# Designing a minibinder for a suppressor of fused domain protein

The target is a suppressor of fused domain protein from Gammaproteobacteria.

Target sequence: MSLIQHVENYLGTIDRGWKDHESENNLQIVSFVNCPGETVSTFISLGMSAEVLEMSDSRTVRQEIVFSAYTIFNSNVIVSFLISLCEGILGRGQAVLRGEVIPLSPELAQKIGFEFVYCTIPVFFEDDFCSYNETSPSTVMVWVLPIYRSEADYIYRKGWERFEDLLEEKDPDLCLLGREPVT

Starting binder: MEFSPEFLEFLEEARKRGFPSWEEMSDEEKLELAREYNRKYGRRKFIKDEEGRVVDKNGKPLDPLLRIVQER

In silico complex, binder last:
């Protein structure tokens, strides 16, 4: 079973694709409409997993990025943001683990309306979606959640586990670009 | 754009409250109804089991990195 088939088994049929012709890995972003539910779209990277990324404990993993937002938001802005984010991760050669915060360039921050992304598990989907084990090392799906500086500061001060507790408690609209910060 | 029967029923209730048809709605109106629908029928996020692990809709722990570690 290919990575594309794996993703489609959980998310449905690909709606659109965008290809970055300047990418060394032929990086693509594909979208799924009404996923995970009505009026939401999910975007998945394809091609990041061609690179093996290092973890801080010397283990290795392959990754693809997951992003979800209401469908009315501009896909071209989202795709531009995701391509730049993926290229930045690949350029460093280090995996983005659950709990990590990545600052965005001022240019991207202005476009997407957030200064940071938080990396975590794709909580909208089943556990079996989150790993693709036909690659060596396995490919993990990493959800990138746009967050504000106040939320990034909270993660630094209190840790990511407490931040996820706060997300559970407040239950913010995580598909809304322009949502209110939780802290 | 095809909507589920459940969402079409939701839109019909919105029309009774004074919203226009979906095709006539502004982006702001569409977003407000989409948010309302998601609040009402969407699954809560970061739900934990008894051991404090975030779980999927079936109650299975979501932690692909742990599975990679355990398999080594």
């Amino acid at each position: 079973m290919s990575l594309i088939q794996h993703v489609e088994n959980y998310l449905g049929t690909i709606d659109r694709g965008w290809k970055d012709h300047e990418s060394e890995n032929n990086l693509q972003i594909v979208s799924f409409v009404n996923c995970p539910g009505e009026t939401v779209s999910t975007f998945i990277s394809l091609g990041m997993s061609a690179e093996v990324l290092e973890m801080s404990d010397s283990r290795t993993v392959r990754q693809e990025i997951v992003f979800s937002a209401y469908t009315i938001f501009n896909s071209n802005v989202i795709v531009s943001f995701l391509i730049s984010l993926c290229e930045g991760i690949l350029g460093r050669g280090q995996a983005v683990l659950r709990g990590e915060v990545i600052p965005l360039s001022p240019e991207l921050a202005q476009k997407i309306g957030f200064e940071f992304v938080y990396c975590t598990i794709p909580v909208f989907f089943e556990d079996d979606f989150c790993s693709y084990n036909e690659t060596s090392p396995s490919t993990v799906m990493v959800w990138v959640l746009p967050i504000y500086r106040s939320e990034a500061d909270y993660i630094y001060r209190k840790g990511w586990e407490r931040f996820e507790d706060l997300l559970e408690e407040k239950d913010p609209d995580l598909c809304l670009l322009g949502r209110e910060p939780v802290t | 754009m095809e909507f589920s029967p459940e969402f079409l029923e939701f839109l019909e209730e919105a029309r009774k409250r004074g919203f226009p048809s979906w095709e006539e709605m502004s982006d702001e109106e569409k977003l407000e109804l989409a948010r309302e629908y998601n609040r009402k029928y969407g699954r809560r996020k970061f739900i934990k089991d008894e051991e404090g692990r975030v779980v999927d809709k079936n109650g299975k722990p979501l932690d692909p990195l742990l599975r990679i570690v355990q398999e080594r």

All structures and binding outcomes here are computational predictions, and none has been measured.

## 1. F7H/K30S/A34V/V69A

The binder's F7, in helix 1, rests against target E38 and T39, and A34, in helix 2, against target T39 and Y70. K30 and V69 only graze the target. Is F7H/K30S/A34V/V69A predicted to bind more strongly or more weakly than the starting design?

Much more weakly, with no reliable binding mode. A more polar ring at 7 or extra bulk at 34 could disturb the packing, but the four swaps cannot be judged separately.

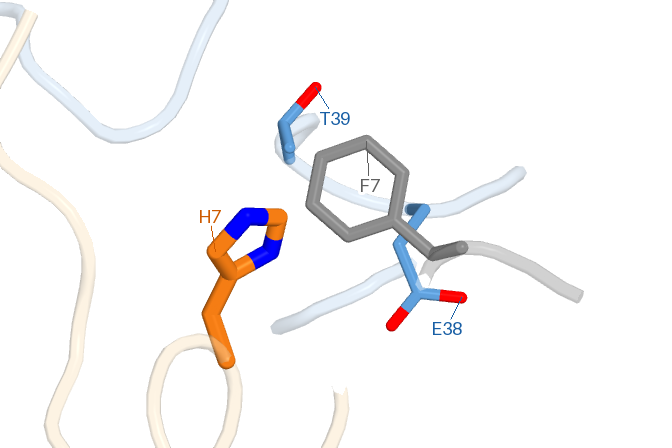
F7H beside target E38 and T39, with the mutant laid onto the earlier pose (old side chain gray, new one orange, target residues blue). Here and below, any dashes link polar atoms that lie close in one sampled model; only those that persist from model to model count as bonds in the text.

## 2. L31V

The binder's L31, in helix 2, lies against target Y70, I72 and L176. How would you characterise the effect of L31V?

Very unfavourable: predicted binding suffers, and no convincing pose emerges. Valine may be too short for this hydrophobic patch, and it suits a helix less well.

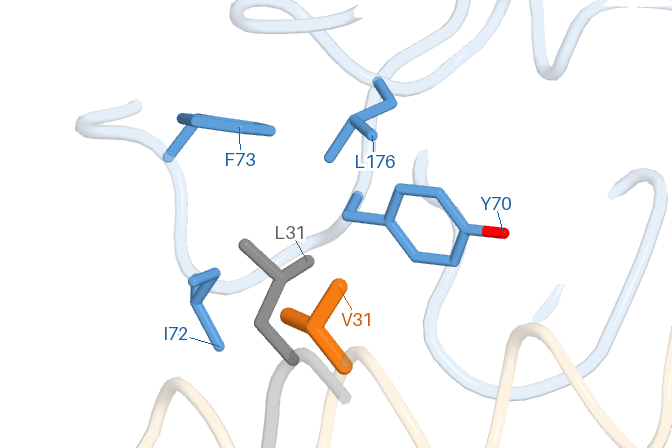
L31V with target Y70, I72, F73 and L176.

## 3. D56L

The binder's loop residue D56 touches target E126 and hydrogen-bonds to the backbone of target D127. Does D56L strengthen, weaken or preserve binding?

It weakens it greatly, by this estimate, leaving the binder's placement uncertain. Leucine's side chain cannot accept the hydrogen bond that probably pins this loop.

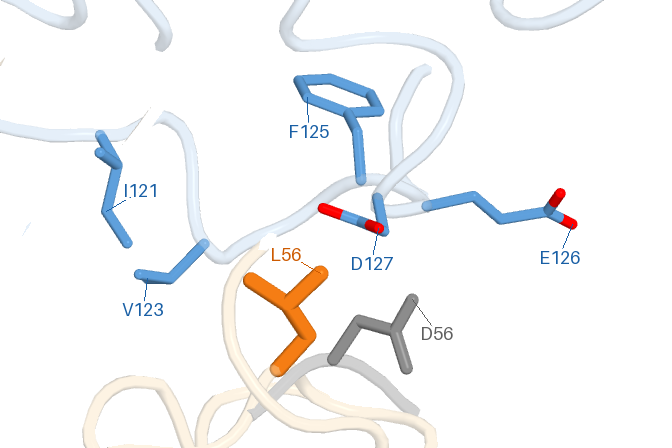
D56L with target I121, V123, F125, E126 and D127.

## 4. K48D

The binder's K48, in a loop, forms a salt bridge with target D165. Is K48D a stronger or a weaker binder?

Far weaker in the prediction, again without a dependable pose. Reversing the charge presumably turns attraction to this acidic helix into repulsion.

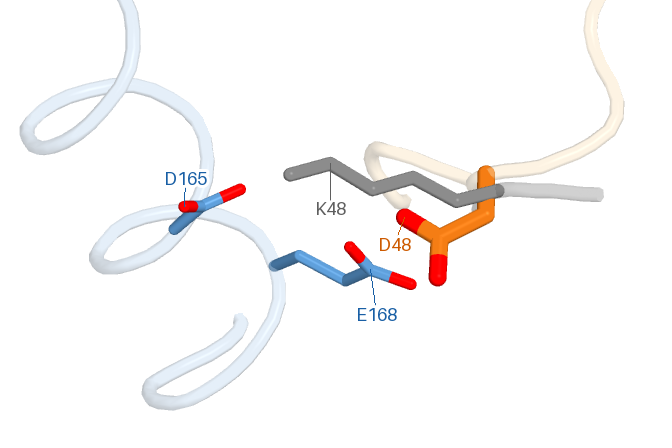
K48D with target D165 and E168.

## 5. L62I

The binder's loop residue L62 sits against target I121, V123 and D127. What does L62I do to binding?

Predicted binding improves, and this mutant becomes the parent sequence. I62 keeps target I121 and D127 and trades V123 for C130. Binder K48 gains a salt bridge to target E168, though binder R44 loses one to target D171. Branching closer to the backbone may fit this spot better.

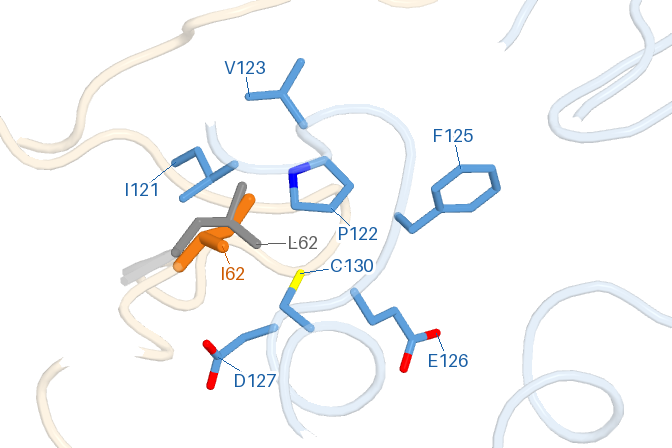
L62I with target I121, V123, D127, C130 and their neighbours.

## 6. I62H

The binder's I62 now meets target I121, D127 and C130. What is your best estimate for I62H?

It weakens binding, by this estimate, so I62 stays. Histidine loses target C130, and the salt bridges from binder K48 to target E168 and binder K57 to target E126 disappear. A flat, polar ring seems to fit less well than an aliphatic chain.

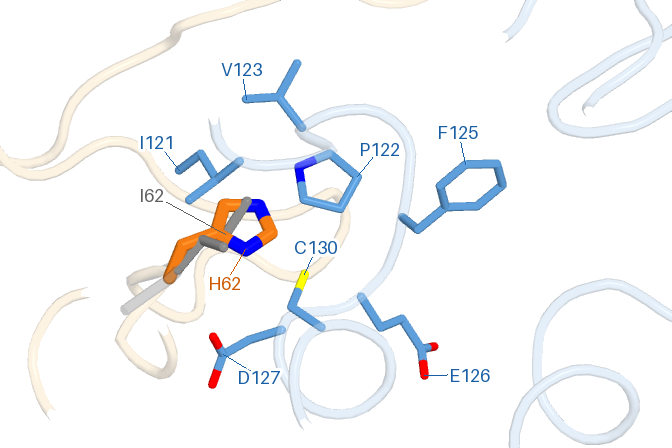
I62H with target I121, V123, D127, C130 and their neighbours.

## 7. F3W

Near the binder's N-terminus, F3 only brushes target N34 and E38. Does F3W bind more strongly or more weakly than the parent sequence?

More strongly, the model predicts, and the swap is carried forward. W3 settles against target E38, which also gains a hydrogen bond from binder Y37. The larger ring may help organise this edge of the interface.

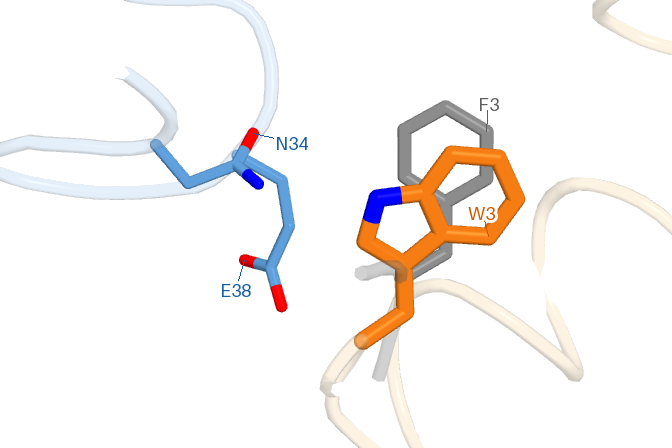
F3W with target N34 and E38.

## 8. R35Q/K45A/R67Q/I68T

The binder's R35, in helix 2, touches target Y70 and L176 and pairs with D173. In the binder's loops, K45 lies along target V123, F124 and L174, R67 has no lasting partner, and I68 touches target V140. What is the effect of R35Q/K45A/R67Q/I68T?

Favourable: predicted binding improves, making this the parent sequence. Q35 keeps its packing without the salt bridge, and A45 retains only target F124.

The binder's tail gains a new foothold. Q67 touches target M55, hydrogen-bonds to S56 and D57, and pairs backbone to backbone with R98. T68 meets target R98 and W160, while binder L66 nestles against target L97, R98 and V140. This anchoring may outweigh the losses, though no single swap can take the credit.

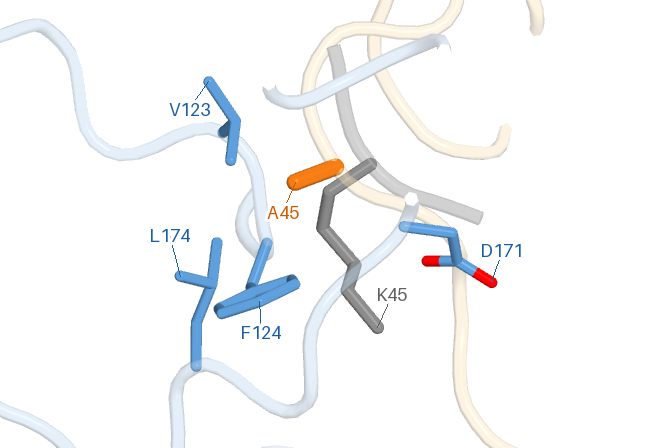
K45A with target V123, F124, D171 and L174.

## 9. Y37E

The binder's Y37, in helix 2, leans on target E38 and hydrogen-bonds to it. Would you expect Y37E to strengthen, weaken or preserve binding?

The estimate is a large weakening, and Y37 stays. E37 puts a negative charge beside target E38, and binder N38 loses its hold on target Y70. Repulsion and the missing ring probably both contribute.

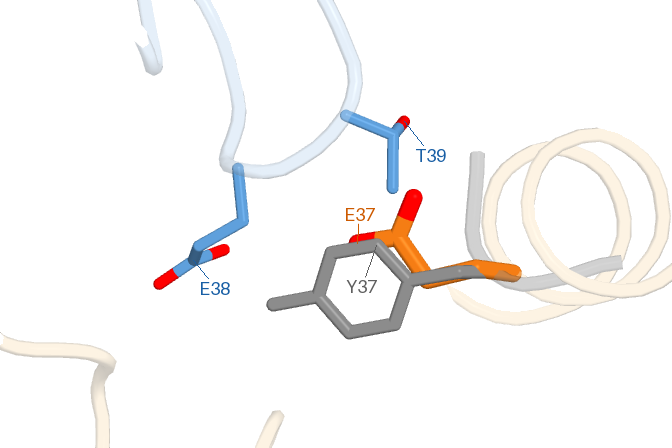
Y37E with target E38 and T39.

## 10. F7W/Q35E/Y37L/F46R

The binder's F7 and Y37 both contact target E38, and Q35 rests on target Y70 and L176. Its loop residue F46 sits among target T120, V123, W143, E164 and L167. Is F7W/Q35E/Y37L/F46R stronger or weaker than the parent sequence?

It is predicted to be much weaker, with no trustworthy pose. Two aromatic contacts are removed and an acid is added near target D173, but this mutant alone cannot show which matters.

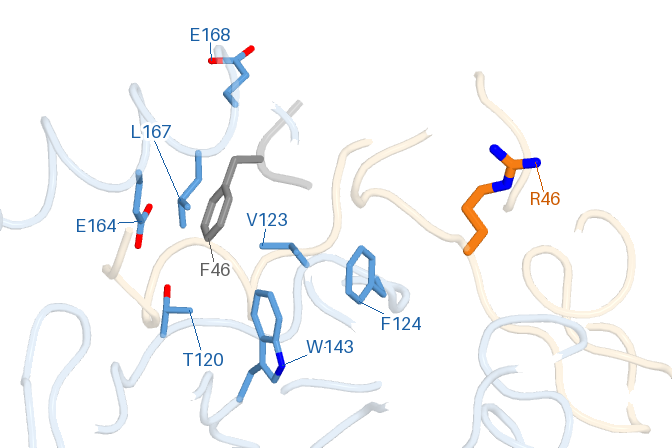
F46R with target T120, V123, W143, E164, L167 and their neighbours, the mutant laid onto the earlier pose.

## 11. V69S

The binder's V69, in the tail, touches target L97. How does V69S affect binding?

Predicted binding is essentially unaltered, and the parent sequence keeps V69. Serine hydrogen-bonds to target W160 instead, perhaps exchanging one modest contact for another.

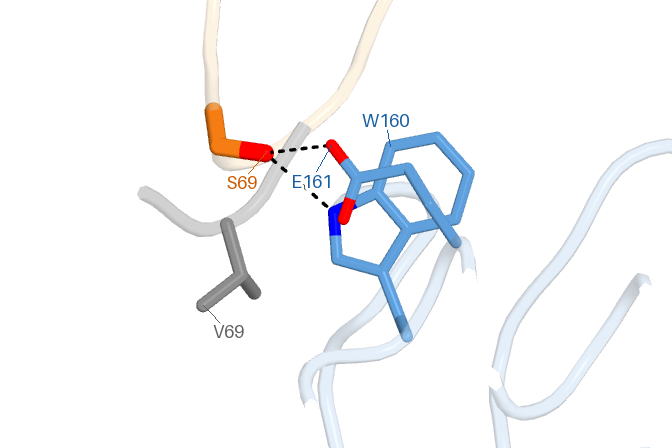
V69S with target W160 and E161, the old binder laid onto the new pose.

## 12. D27E

The binder's D27, in helix 2, rests against target I72. Does D27E strengthen, weaken or preserve binding?

It preserves it, by this estimate, and is not adopted. E27 has the same charge and still touches target I72, so the extra length seems to matter little.

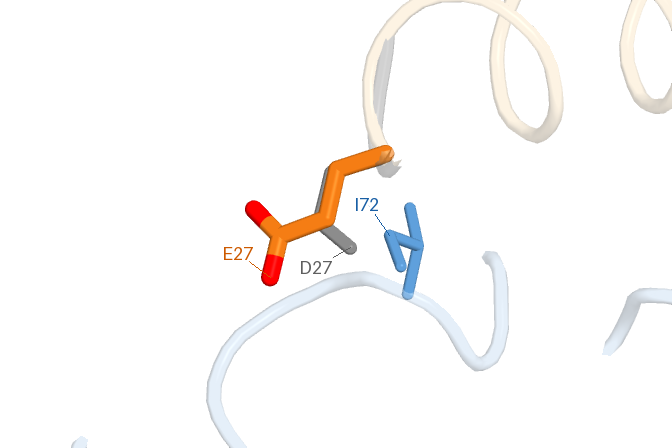
D27E with target I72.

## 13. F46R

The binder's F46 fills the pocket formed by target T120, V123, W143, E164 and L167. Is F46R on its own a stronger or a weaker binder?

Far weaker, the prediction says. The pose shifts, and R46 leaves the pocket for a salt bridge with target D127 and a backbone hydrogen bond with V123. Binder R44 also loses its grip on target E168 and D171. The new polar contacts apparently cannot replace a buried ring. This swap alone could account for the result in trial 10, though its companions there are not cleared.

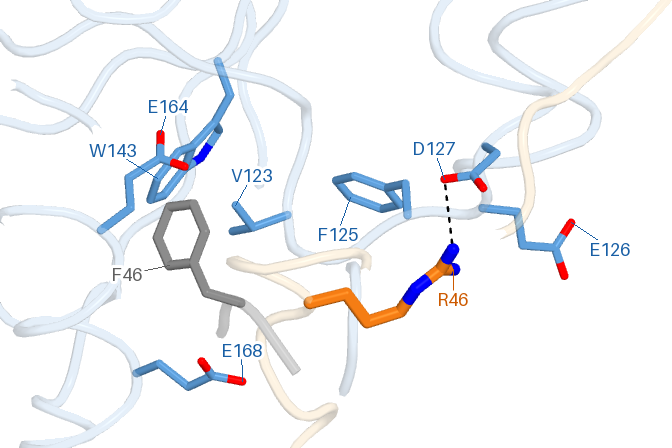
F46R with target V123, D127, W143, E164 and their neighbours.

## 14. N38D

The binder's N38, in helix 2, touches target Y70 and hydrogen-bonds to it. What effect do you expect from N38D?

A very unfavourable one: predicted binding falls sharply. D38 keeps both interactions but brings a negative charge close to target D173. With shape nearly unchanged, repulsion is the likely cause.

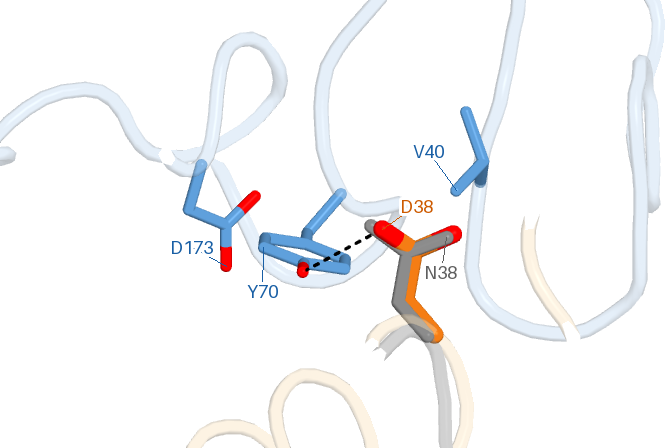
N38D with target V40, Y70 and D173.

## 15. K48S

The binder's K48 now forms salt bridges with both target D165 and E168. What is your estimate for K48S?

It weakens binding greatly, by this estimate. S48 hydrogen-bonds to target E168, but both salt bridges are gone. Together with K48D, this suggests that the position needs a positive charge, and that merely avoiding a negative one is insufficient.

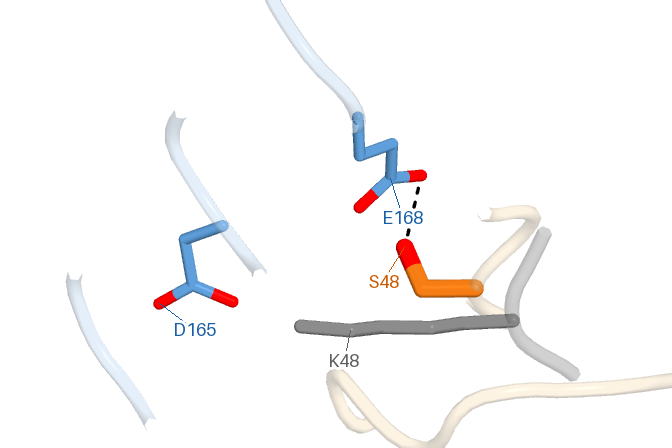
K48S with target D165 and E168.

## 16. F7R/P64L/Q67M/T68V

The binder's F7 contacts target E38 and T39, and P64 touches target I121. In its tail, Q67 hydrogen-bonds to target S56, D57 and R98, and T68 meets target R98 and W160. Is F7R/P64L/Q67M/T68V stronger or weaker than the parent sequence?

Weaker, as predicted, so the parent sequence stands. R7 keeps only target E38, L64 adds target C130, and V68 makes only glancing contact. M67 lies against target R98, T120, V140 and V142 without the hydrogen bonds, while binder L66 loses target L97 and R98. New hydrophobic contacts may not repay the lost anchoring, but the swaps cannot be separated.

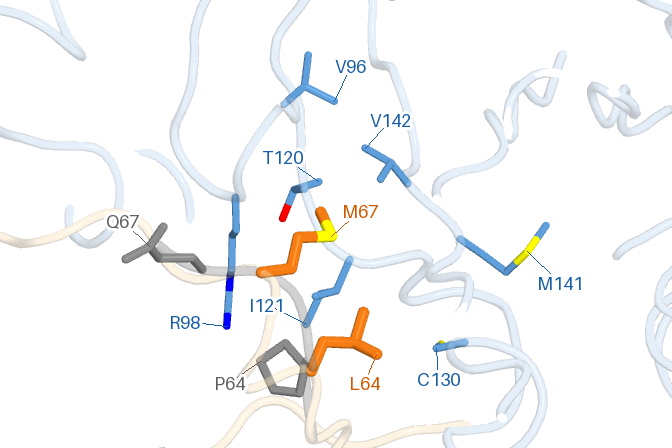
Q67M and P64L with target R98, T120, I121, C130, V142 and their neighbours.

## What this target wants

The best design is the mutant from trial 8, which carries F3W/R35Q/K45A/L62I/R67Q/I68T. Its modelled interface is confident, and its predicted binding is far better than the starting design's.

Final binder: MEWSPEFLEFLEEARKRGFPSWEEMSDEEKLELAQEYNRKYGRRAFIKDEEGRVVDKNGKPIDPLLQTVQER

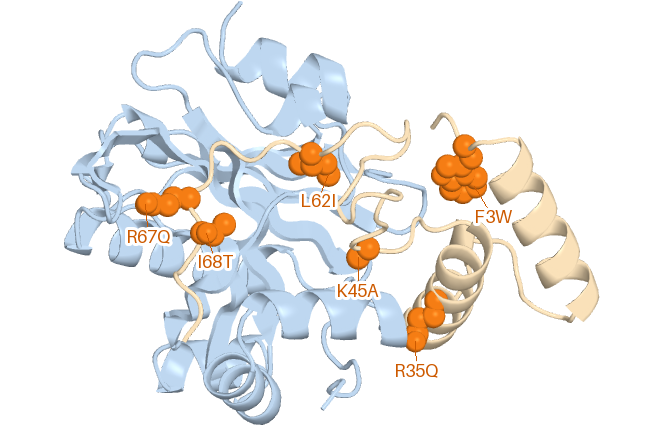
The final complex, with the target pale blue, the binder pale orange and side chains that differ from the start as orange spheres.

The predictions favour three hydrophobic anchors on the binder: phenylalanine at 46 in the pocket by target W143 and L167, leucine at 31 against target Y70, I72 and L176, and isoleucine at 62 beside target I121.

Around these, they favour a positive charge at binder position 48 facing target D165 and E168, aspartate at 56 for the backbone of target D127, and neutral asparagine at 38 for target Y70. Near target E38 they favour aromatic rings, W3 and Y37. The tail does well with L66, Q67 and T68 around target R98, though the evidence comes only from combined swaps. Positions 27 and 69 tolerate the single swaps tried.

The predictions argue against placing acids at binder positions 37, 38 or 48, where they face the target's own acids. They also disfavour shortening L31, putting polar side chains at 46 or 62, and giving up the hydrogen bond at 56.